Scientist: A phenylalanine sits on a loop in the middle of this site, on the CHC2 zinc finger domain-containing protein from Eubacterium callanderi.

The target is: MTTKEKADLIKASLTMRELLGMYGLARNSRHNRIPCPIHDGKDRNFSFTDFGFKCFVCGAEGGLVHFVELYRGLSFEAALEEINGRFRLWEDYPELESVESSRNQHKKDS

The starting minibinder is: QRRIRRRLRRRIRRAIEELIEELMDYIEEVEEERGGDGSSSIDREHIDFLLFMLKQLIKELQQ

The predicted pose of the binder on its target:
Amino acid sequence: MTTKEKADLIKASLTMRELLGMYGLARNSRHNRIPCPIHDGKDRNFSFTDFGFKCFVCGAEGGLVHFVELYRGLSFEAALEEINGRFRLWEDYPELESVESSRNQHKKDS
Amino acid sequence: QRRIRRRLRRRIRRAIEELIEELMDYIEEVEEERGGDGSSSIDREHIDFLLFMLKQLIKELQQ
């Protein structure tokens, strides 16, 4: 899959709330506003929808993948792979299913 | 892949429609409360956020 296809799959499969949840953020927010995790603010100036976010203090804004770029300090491609590592949306095979049937122990070898 | 883009476009279109409705409802609410006050908008950040999200969704739809 191309990087565009990976990004499109992320946007089609996840919401900002689910993405924030992988980092323990926005668990109990009922208004889609939280303290900004990018500039580590205390006020609820970070707003998000299913598709994106904006902080009105530090100016951080973007979509799901860009949030990971900013929050983790990763390149675009590394952010795609981090998201896939948690959500398993694709594998490095053309058009094969990316879901593993269960948590396996196959990673014990080398 | 065409299925992923088709699904994404449908979600974006629905989100755009919802944002437009929210913006129109907000404008009506402001006009009713004030009747044309003309002073400061109380929720400028809310409008800016809605406009930002609308721009982002339009960009995504054009891909």

How do they meet?

Colleague: That residue is target F51, and both binder helices touch it. The first helix also lies against target D8, K11 and A12, while the second covers target S47 to T49 and F56. All the structures and binding outcomes here are predicted, and none is measured.

Scientist: What does the binder swap F49→Y do?

Colleague: It is predicted to impair binding. F49, on the second helix, rests against target S47, F48, T49 and F56. The added hydroxyl may fit poorly there, but this design yields no reliable pose, so that is only a guess.

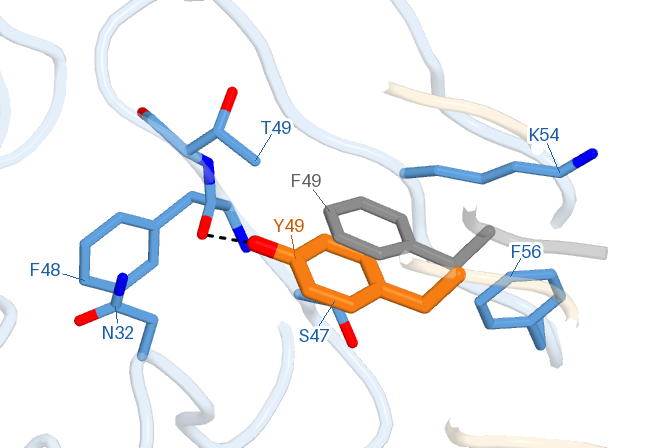
F49→Y near target S47, T49 and F56, with the old side chain gray, the new one orange and target residues blue. These views use one predicted model apiece and draw its polar contacts as dashes; the text counts only contacts that most of the models share.

Scientist: And E45→Q, on the same helix?

Colleague: Predicted affinity rises. Glutamate only grazes target F56, whereas glutamine settles against it, and binder F49 gains contact with target F53. A neutral amide probably suits the ring better. Q45 enters the working design.

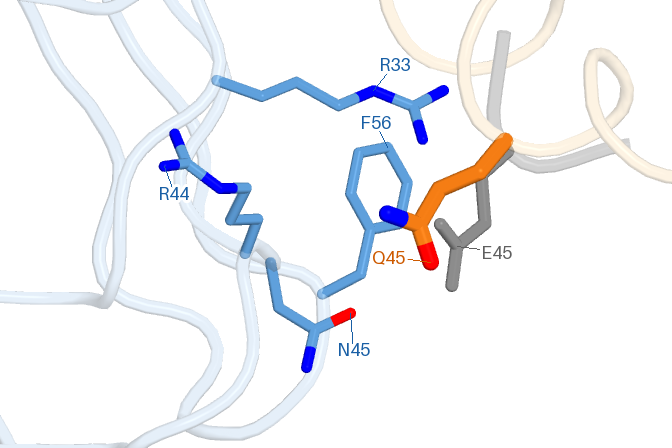
E45→Q beside target R33 and F56.

Scientist: What about R7→E with L8→D, on the first helix?

Colleague: The pair is computed to be highly unfavorable. R7's hydrogen bond to the backbone of target A12 disappears, along with most of L8's packing against target D8, K11 and A12, and the pose shifts. Two new acids near target D8 may be repelled, though neither swap can be blamed alone.

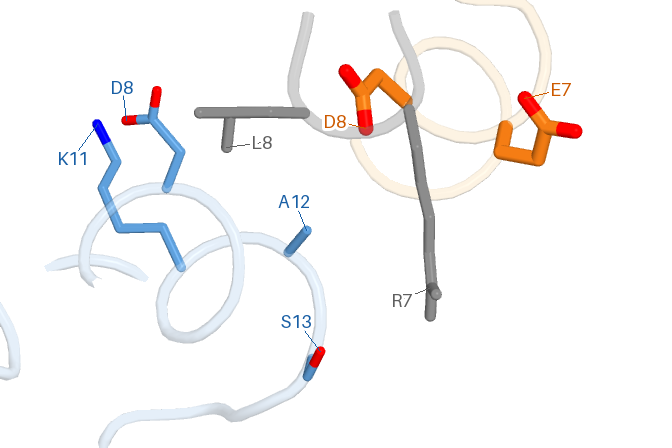
R7→E and L8→D near target D8, K11 and A12.

Scientist: How does Q45→D compare with the working design?

Colleague: Predicted affinity is about level. Aspartate also lies against target F56, so charge alone is unlikely to explain glutamine's advantage over glutamate. Q45 stays.

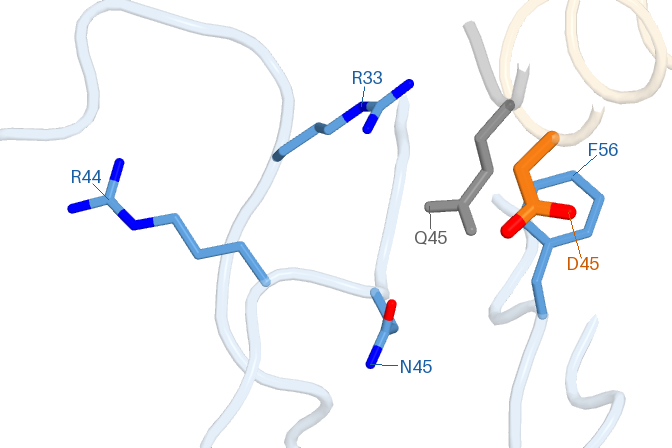
Q45→D beside target R33 and F56.

Scientist: What happens with M53→Q, on the second helix?

Colleague: It is predicted to improve binding greatly. Methionine touches target T49, F51 and G52, while glutamine concentrates on T49 and hydrogen bonds to it. Elsewhere, binder E22 and Y26 engage target H31, and binder R7 reaches target S13. Giving the threonine a polar partner plausibly seats the whole binder better. Q53 is carried forward.

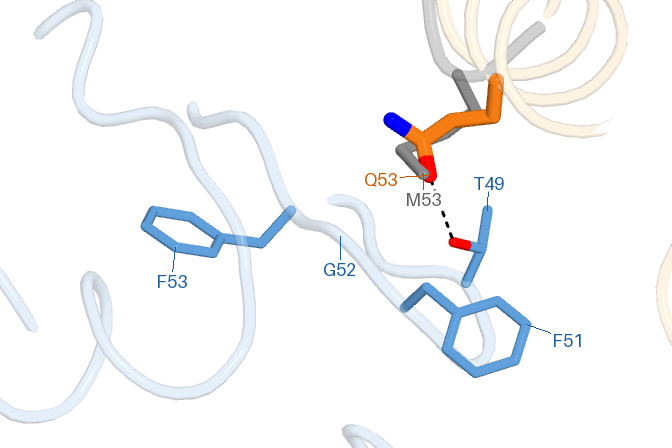
M53→Q near target T49, F51 and G52.

Scientist: And R11→M, on the first helix?

Colleague: Predicted binding hardly changes. Arginine hydrogen bonds to the backbone of target K11, A12 and L14. Methionine gives up those bonds but stays against target A12 and F51, which suggests they bring little net benefit. R11 remains.

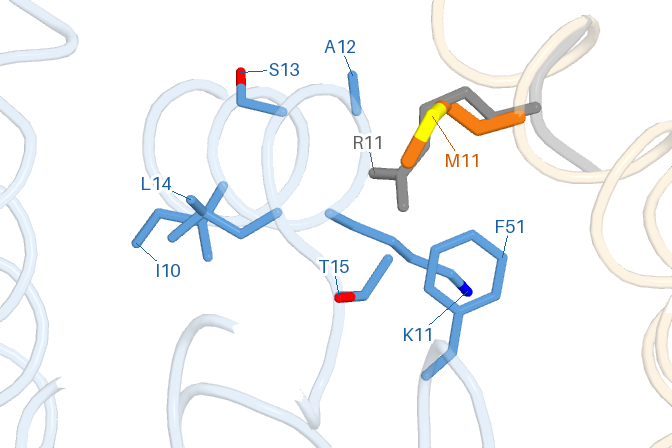
R11→M near target K11, A12, L14 and F51.

Scientist: What does Q45→L do?

Colleague: It is computed to be neutral. Leucine leans on target F56 as glutamine does, so this contact seems to accept polar and nonpolar side chains alike. The working design keeps Q45.

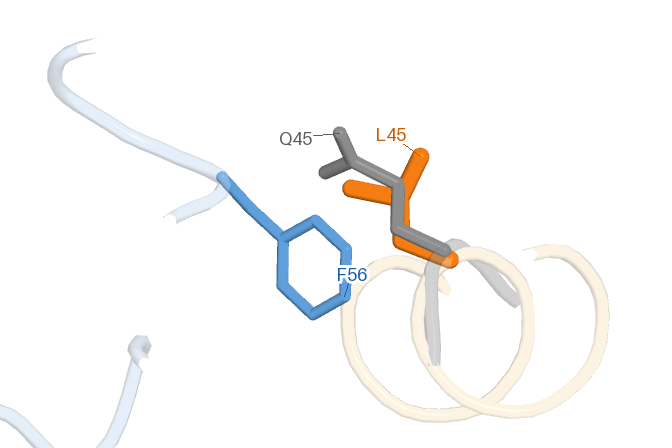
Q45→L beside target F56.

Scientist: How about L8→F with E29→Q, both on the first helix?

Colleague: Predicted affinity falls sharply. F8 adds contact with target F51, but Q29 loses the salt bridge to target R30 while holding on to target H31. Binder R7 also loses its bond to the target A12 backbone. The bulkier ring, the missing charge or both could be responsible.

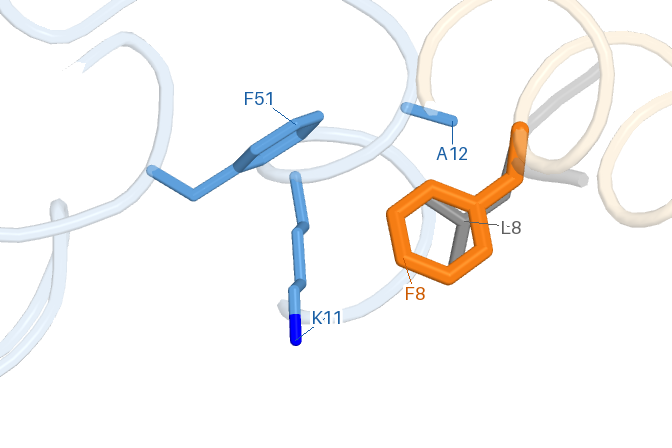
L8→F near target K11, A12 and F51.

Scientist: And L19→T with I42→L, one on each helix?

Colleague: Together they are predicted to impair binding severely. L19's faint contact with target T49 vanishes, and position 42 leaves target F56 to merely brush target R33. Binder R7 loses contacts too, so the disturbance seems to spread. This design cannot separate the two swaps.

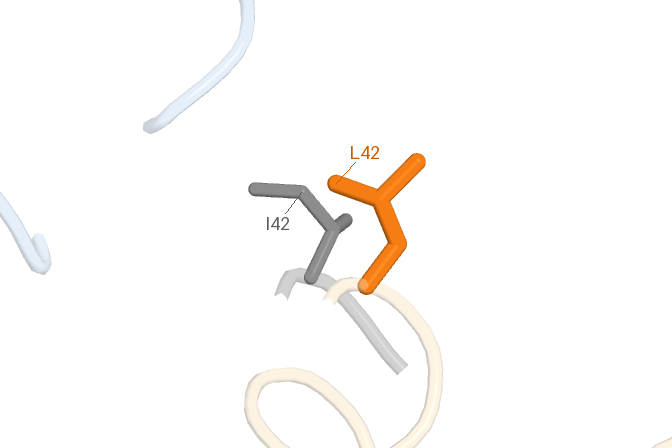
I42→L, with the old binder laid onto the new pose and no target residue close enough to draw.

Scientist: What comes of R11→N with L57→M?

Colleague: The combination is computed to be favorable, and both join the working design. N11 retains only the backbone bond to target A12, while M57, on the second helix, takes over leucine's contact with target F51. Binder A15 and L19 now rest on target D50 and T49, respectively. The helices may settle better, though this design credits neither swap individually.

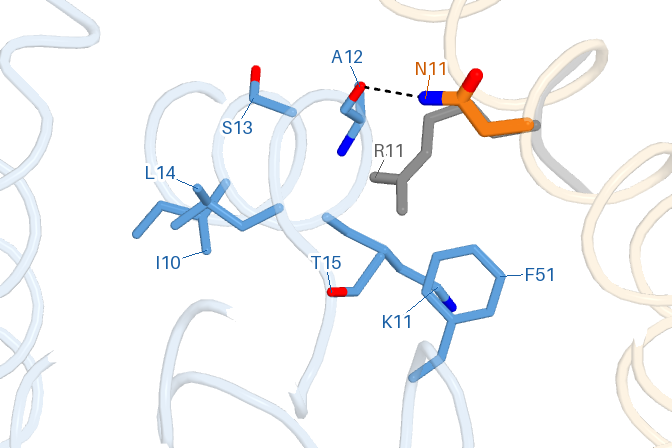
R11→N near target K11, A12 and F51.

Scientist: What about Y26→T, on the first helix?

Colleague: Predicted affinity falls steeply. Tyrosine lies against target H31, whereas threonine makes no lasting contact, and the salt bridge from binder E29 to target R30 goes too. The large ring probably supplies the reach needed to hold this loop.

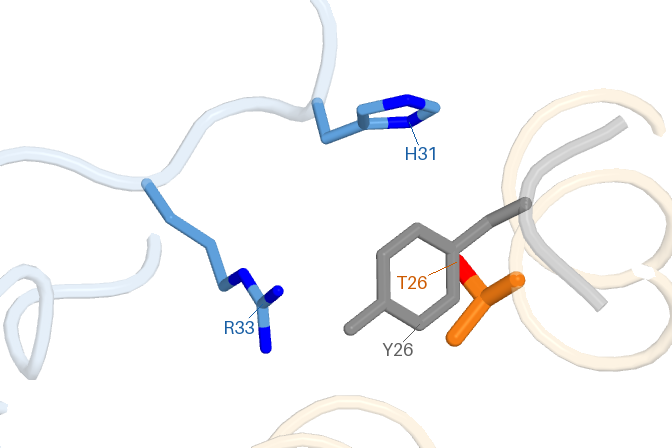
Y26→T near target H31 and R33.

Scientist: And N11→M?

Colleague: Predicted affinity holds steady, so N11 stays. Methionine trades the backbone bond for packing against target A12, S13 and F51. Since it matches both arginine and asparagine here, the earlier paired gain may owe more to M57.

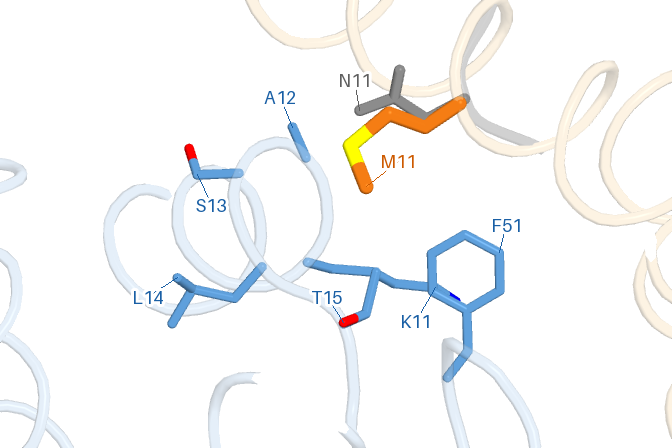
N11→M near target A12, S13 and F51.

Scientist: What does R14→Q do?

Colleague: It leaves predicted binding much the same. Neither side chain at this first-helix position makes sustained contact with the target, and the swap is not kept.

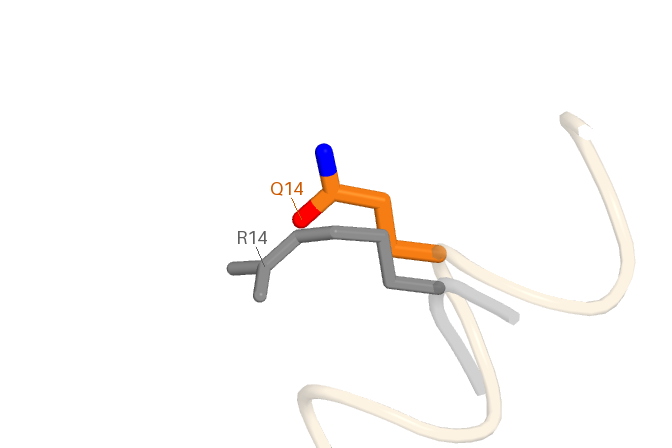
R14→Q, with no target residue close enough to draw.

Scientist: How does N11→M with I42→G fare?

Colleague: It is computed to be about neutral. M11 again replaces a hydrogen bond with packing. Glycine gives up target F56, but binder D43 forms a salt bridge with target R33, and binder H46 meets target N32 and S47, perhaps compensating. Neither swap is adopted.

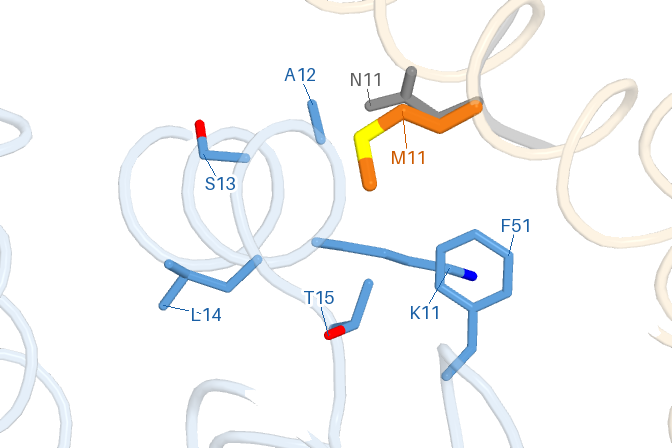
N11→M beside target A12, S13 and F51.

Scientist: And I42→G alone?

Colleague: Predicted affinity barely moves. Contact with target F56 fades, while binder D43 and H46 again pick up target R33 and N32. The isoleucine appears dispensable, although it stays.

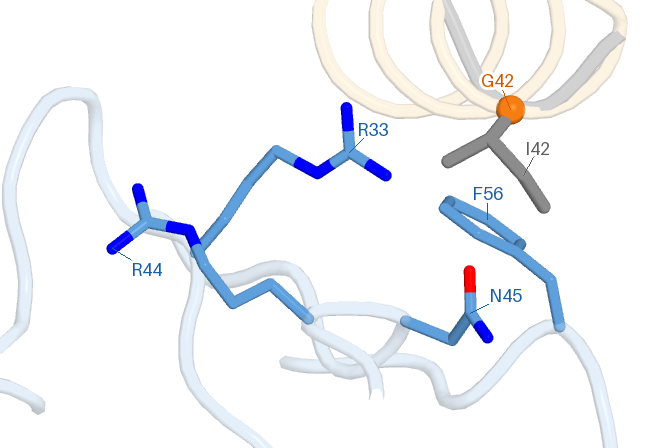
I42→G near target R33 and F56.

Scientist: What about Q1→S, at the binder's tip?

Colleague: No real change in binding is predicted. Glutamine only skims target E5 and serine has no stable contact, so there is probably little to lose. Q1 remains.

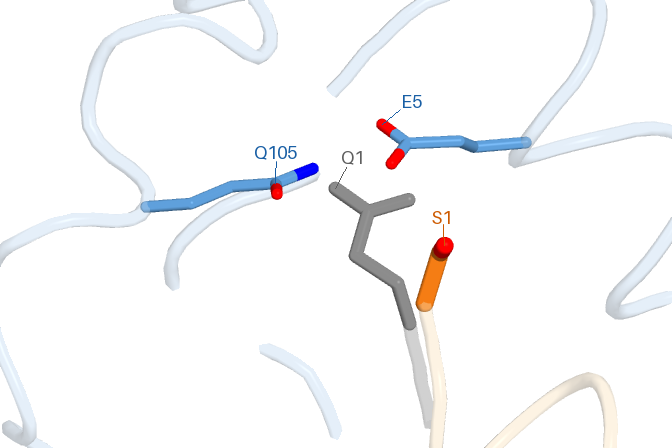
Q1→S near target E5 and Q105, with the old binder laid onto the new pose.

Scientist: And I12→L with I42→G?

Colleague: The pair is computed to make little difference. Leucine preserves the first helix's contact with target F51, and G42 brings much the same exchange as before. Binder R7 loses its backbone bond to target A12, so that bond seems inessential. The working design stands.

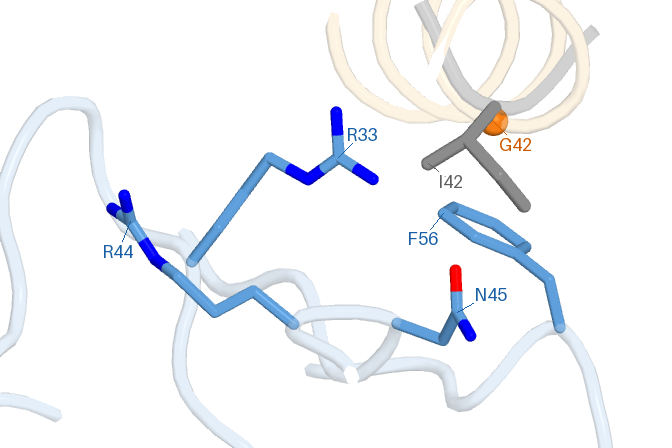
I42→G beside target R33 and F56.

Scientist: What does L19→T do by itself?

Colleague: It is predicted to impair binding. Leucine rests on target T49, which the shorter, more polar threonine apparently cannot reach. New contacts, including binder R3 and I4 with target Y93, do not make up for it. This swap may therefore explain part of the earlier loss alongside I42→L.

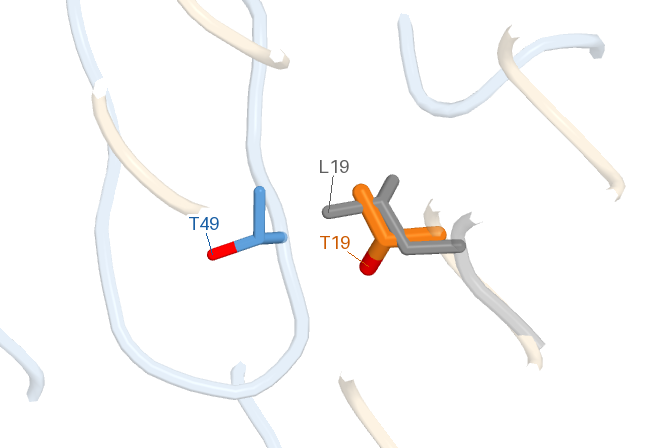
L19→T near target T49.

Scientist: How about N11→M with E28→A?

Colleague: Predicted affinity is essentially unchanged, and neither is kept. M11 exchanges the backbone bond for packing against target A12 and F51, while position 28, on the first helix, has no persistent target contact either way.

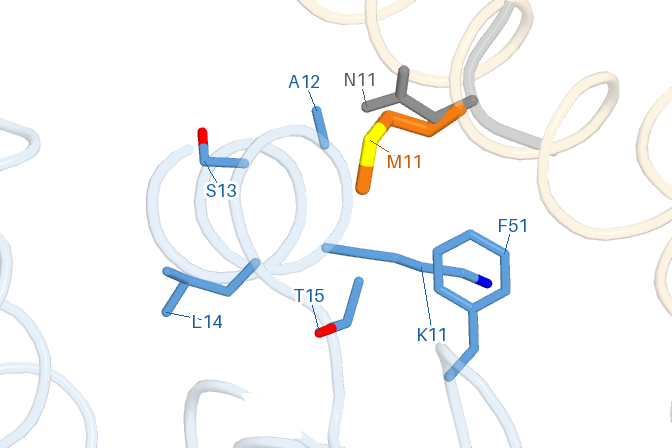
N11→M near target A12 and F51.

Scientist: Which design comes out best overall?

Colleague: The one carrying E45→Q, M53→Q, R11→N and L57→M. Its predicted binding is far better than the starting design's, and its interface is modelled with confidence.

Its sequence is: QRRIRRRLRRNIRRAIEELIEELMDYIEEVEEERGGDGSSSIDRQHIDFLLFQLKQMIKELQQ

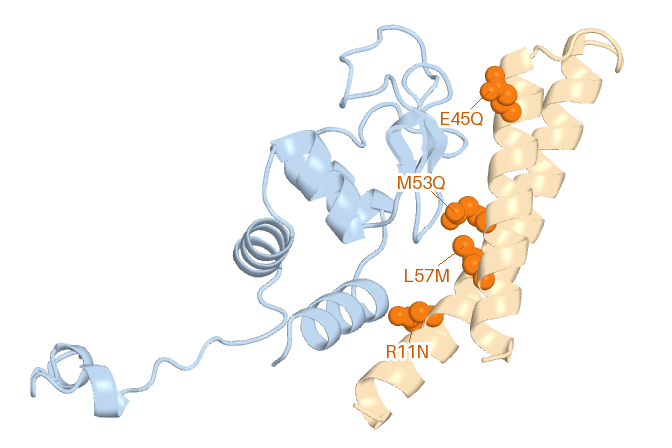
The whole final complex, with the target pale blue, the binder pale orange and side chains that differ from the start as orange spheres.

Scientist: So what does this target want from a binder?

Colleague: The predictions favor nonpolar side chains around target F51, supplied by binder I12, A15 and M57. At target T49 they favor a hydrogen-bonding glutamine at binder position 53, the clearest single gain, with leucine at 19 alongside. Aromatic rings carry two other patches: binder F49 over the target's strands, and binder Y26 against target H31. Binder L8 near target A12 and binder E29 opposite target R30 also look worth keeping, though that evidence comes from paired swaps.

Binder positions 11 and 45 accept varied chemistry, and 1, 14 and 28 tolerate the swaps tried, as 42 does glycine. The predictions argue against tyrosine at 49, shortening 19 or 26 to threonine, and placing acids together at 7 and 8, near target D8.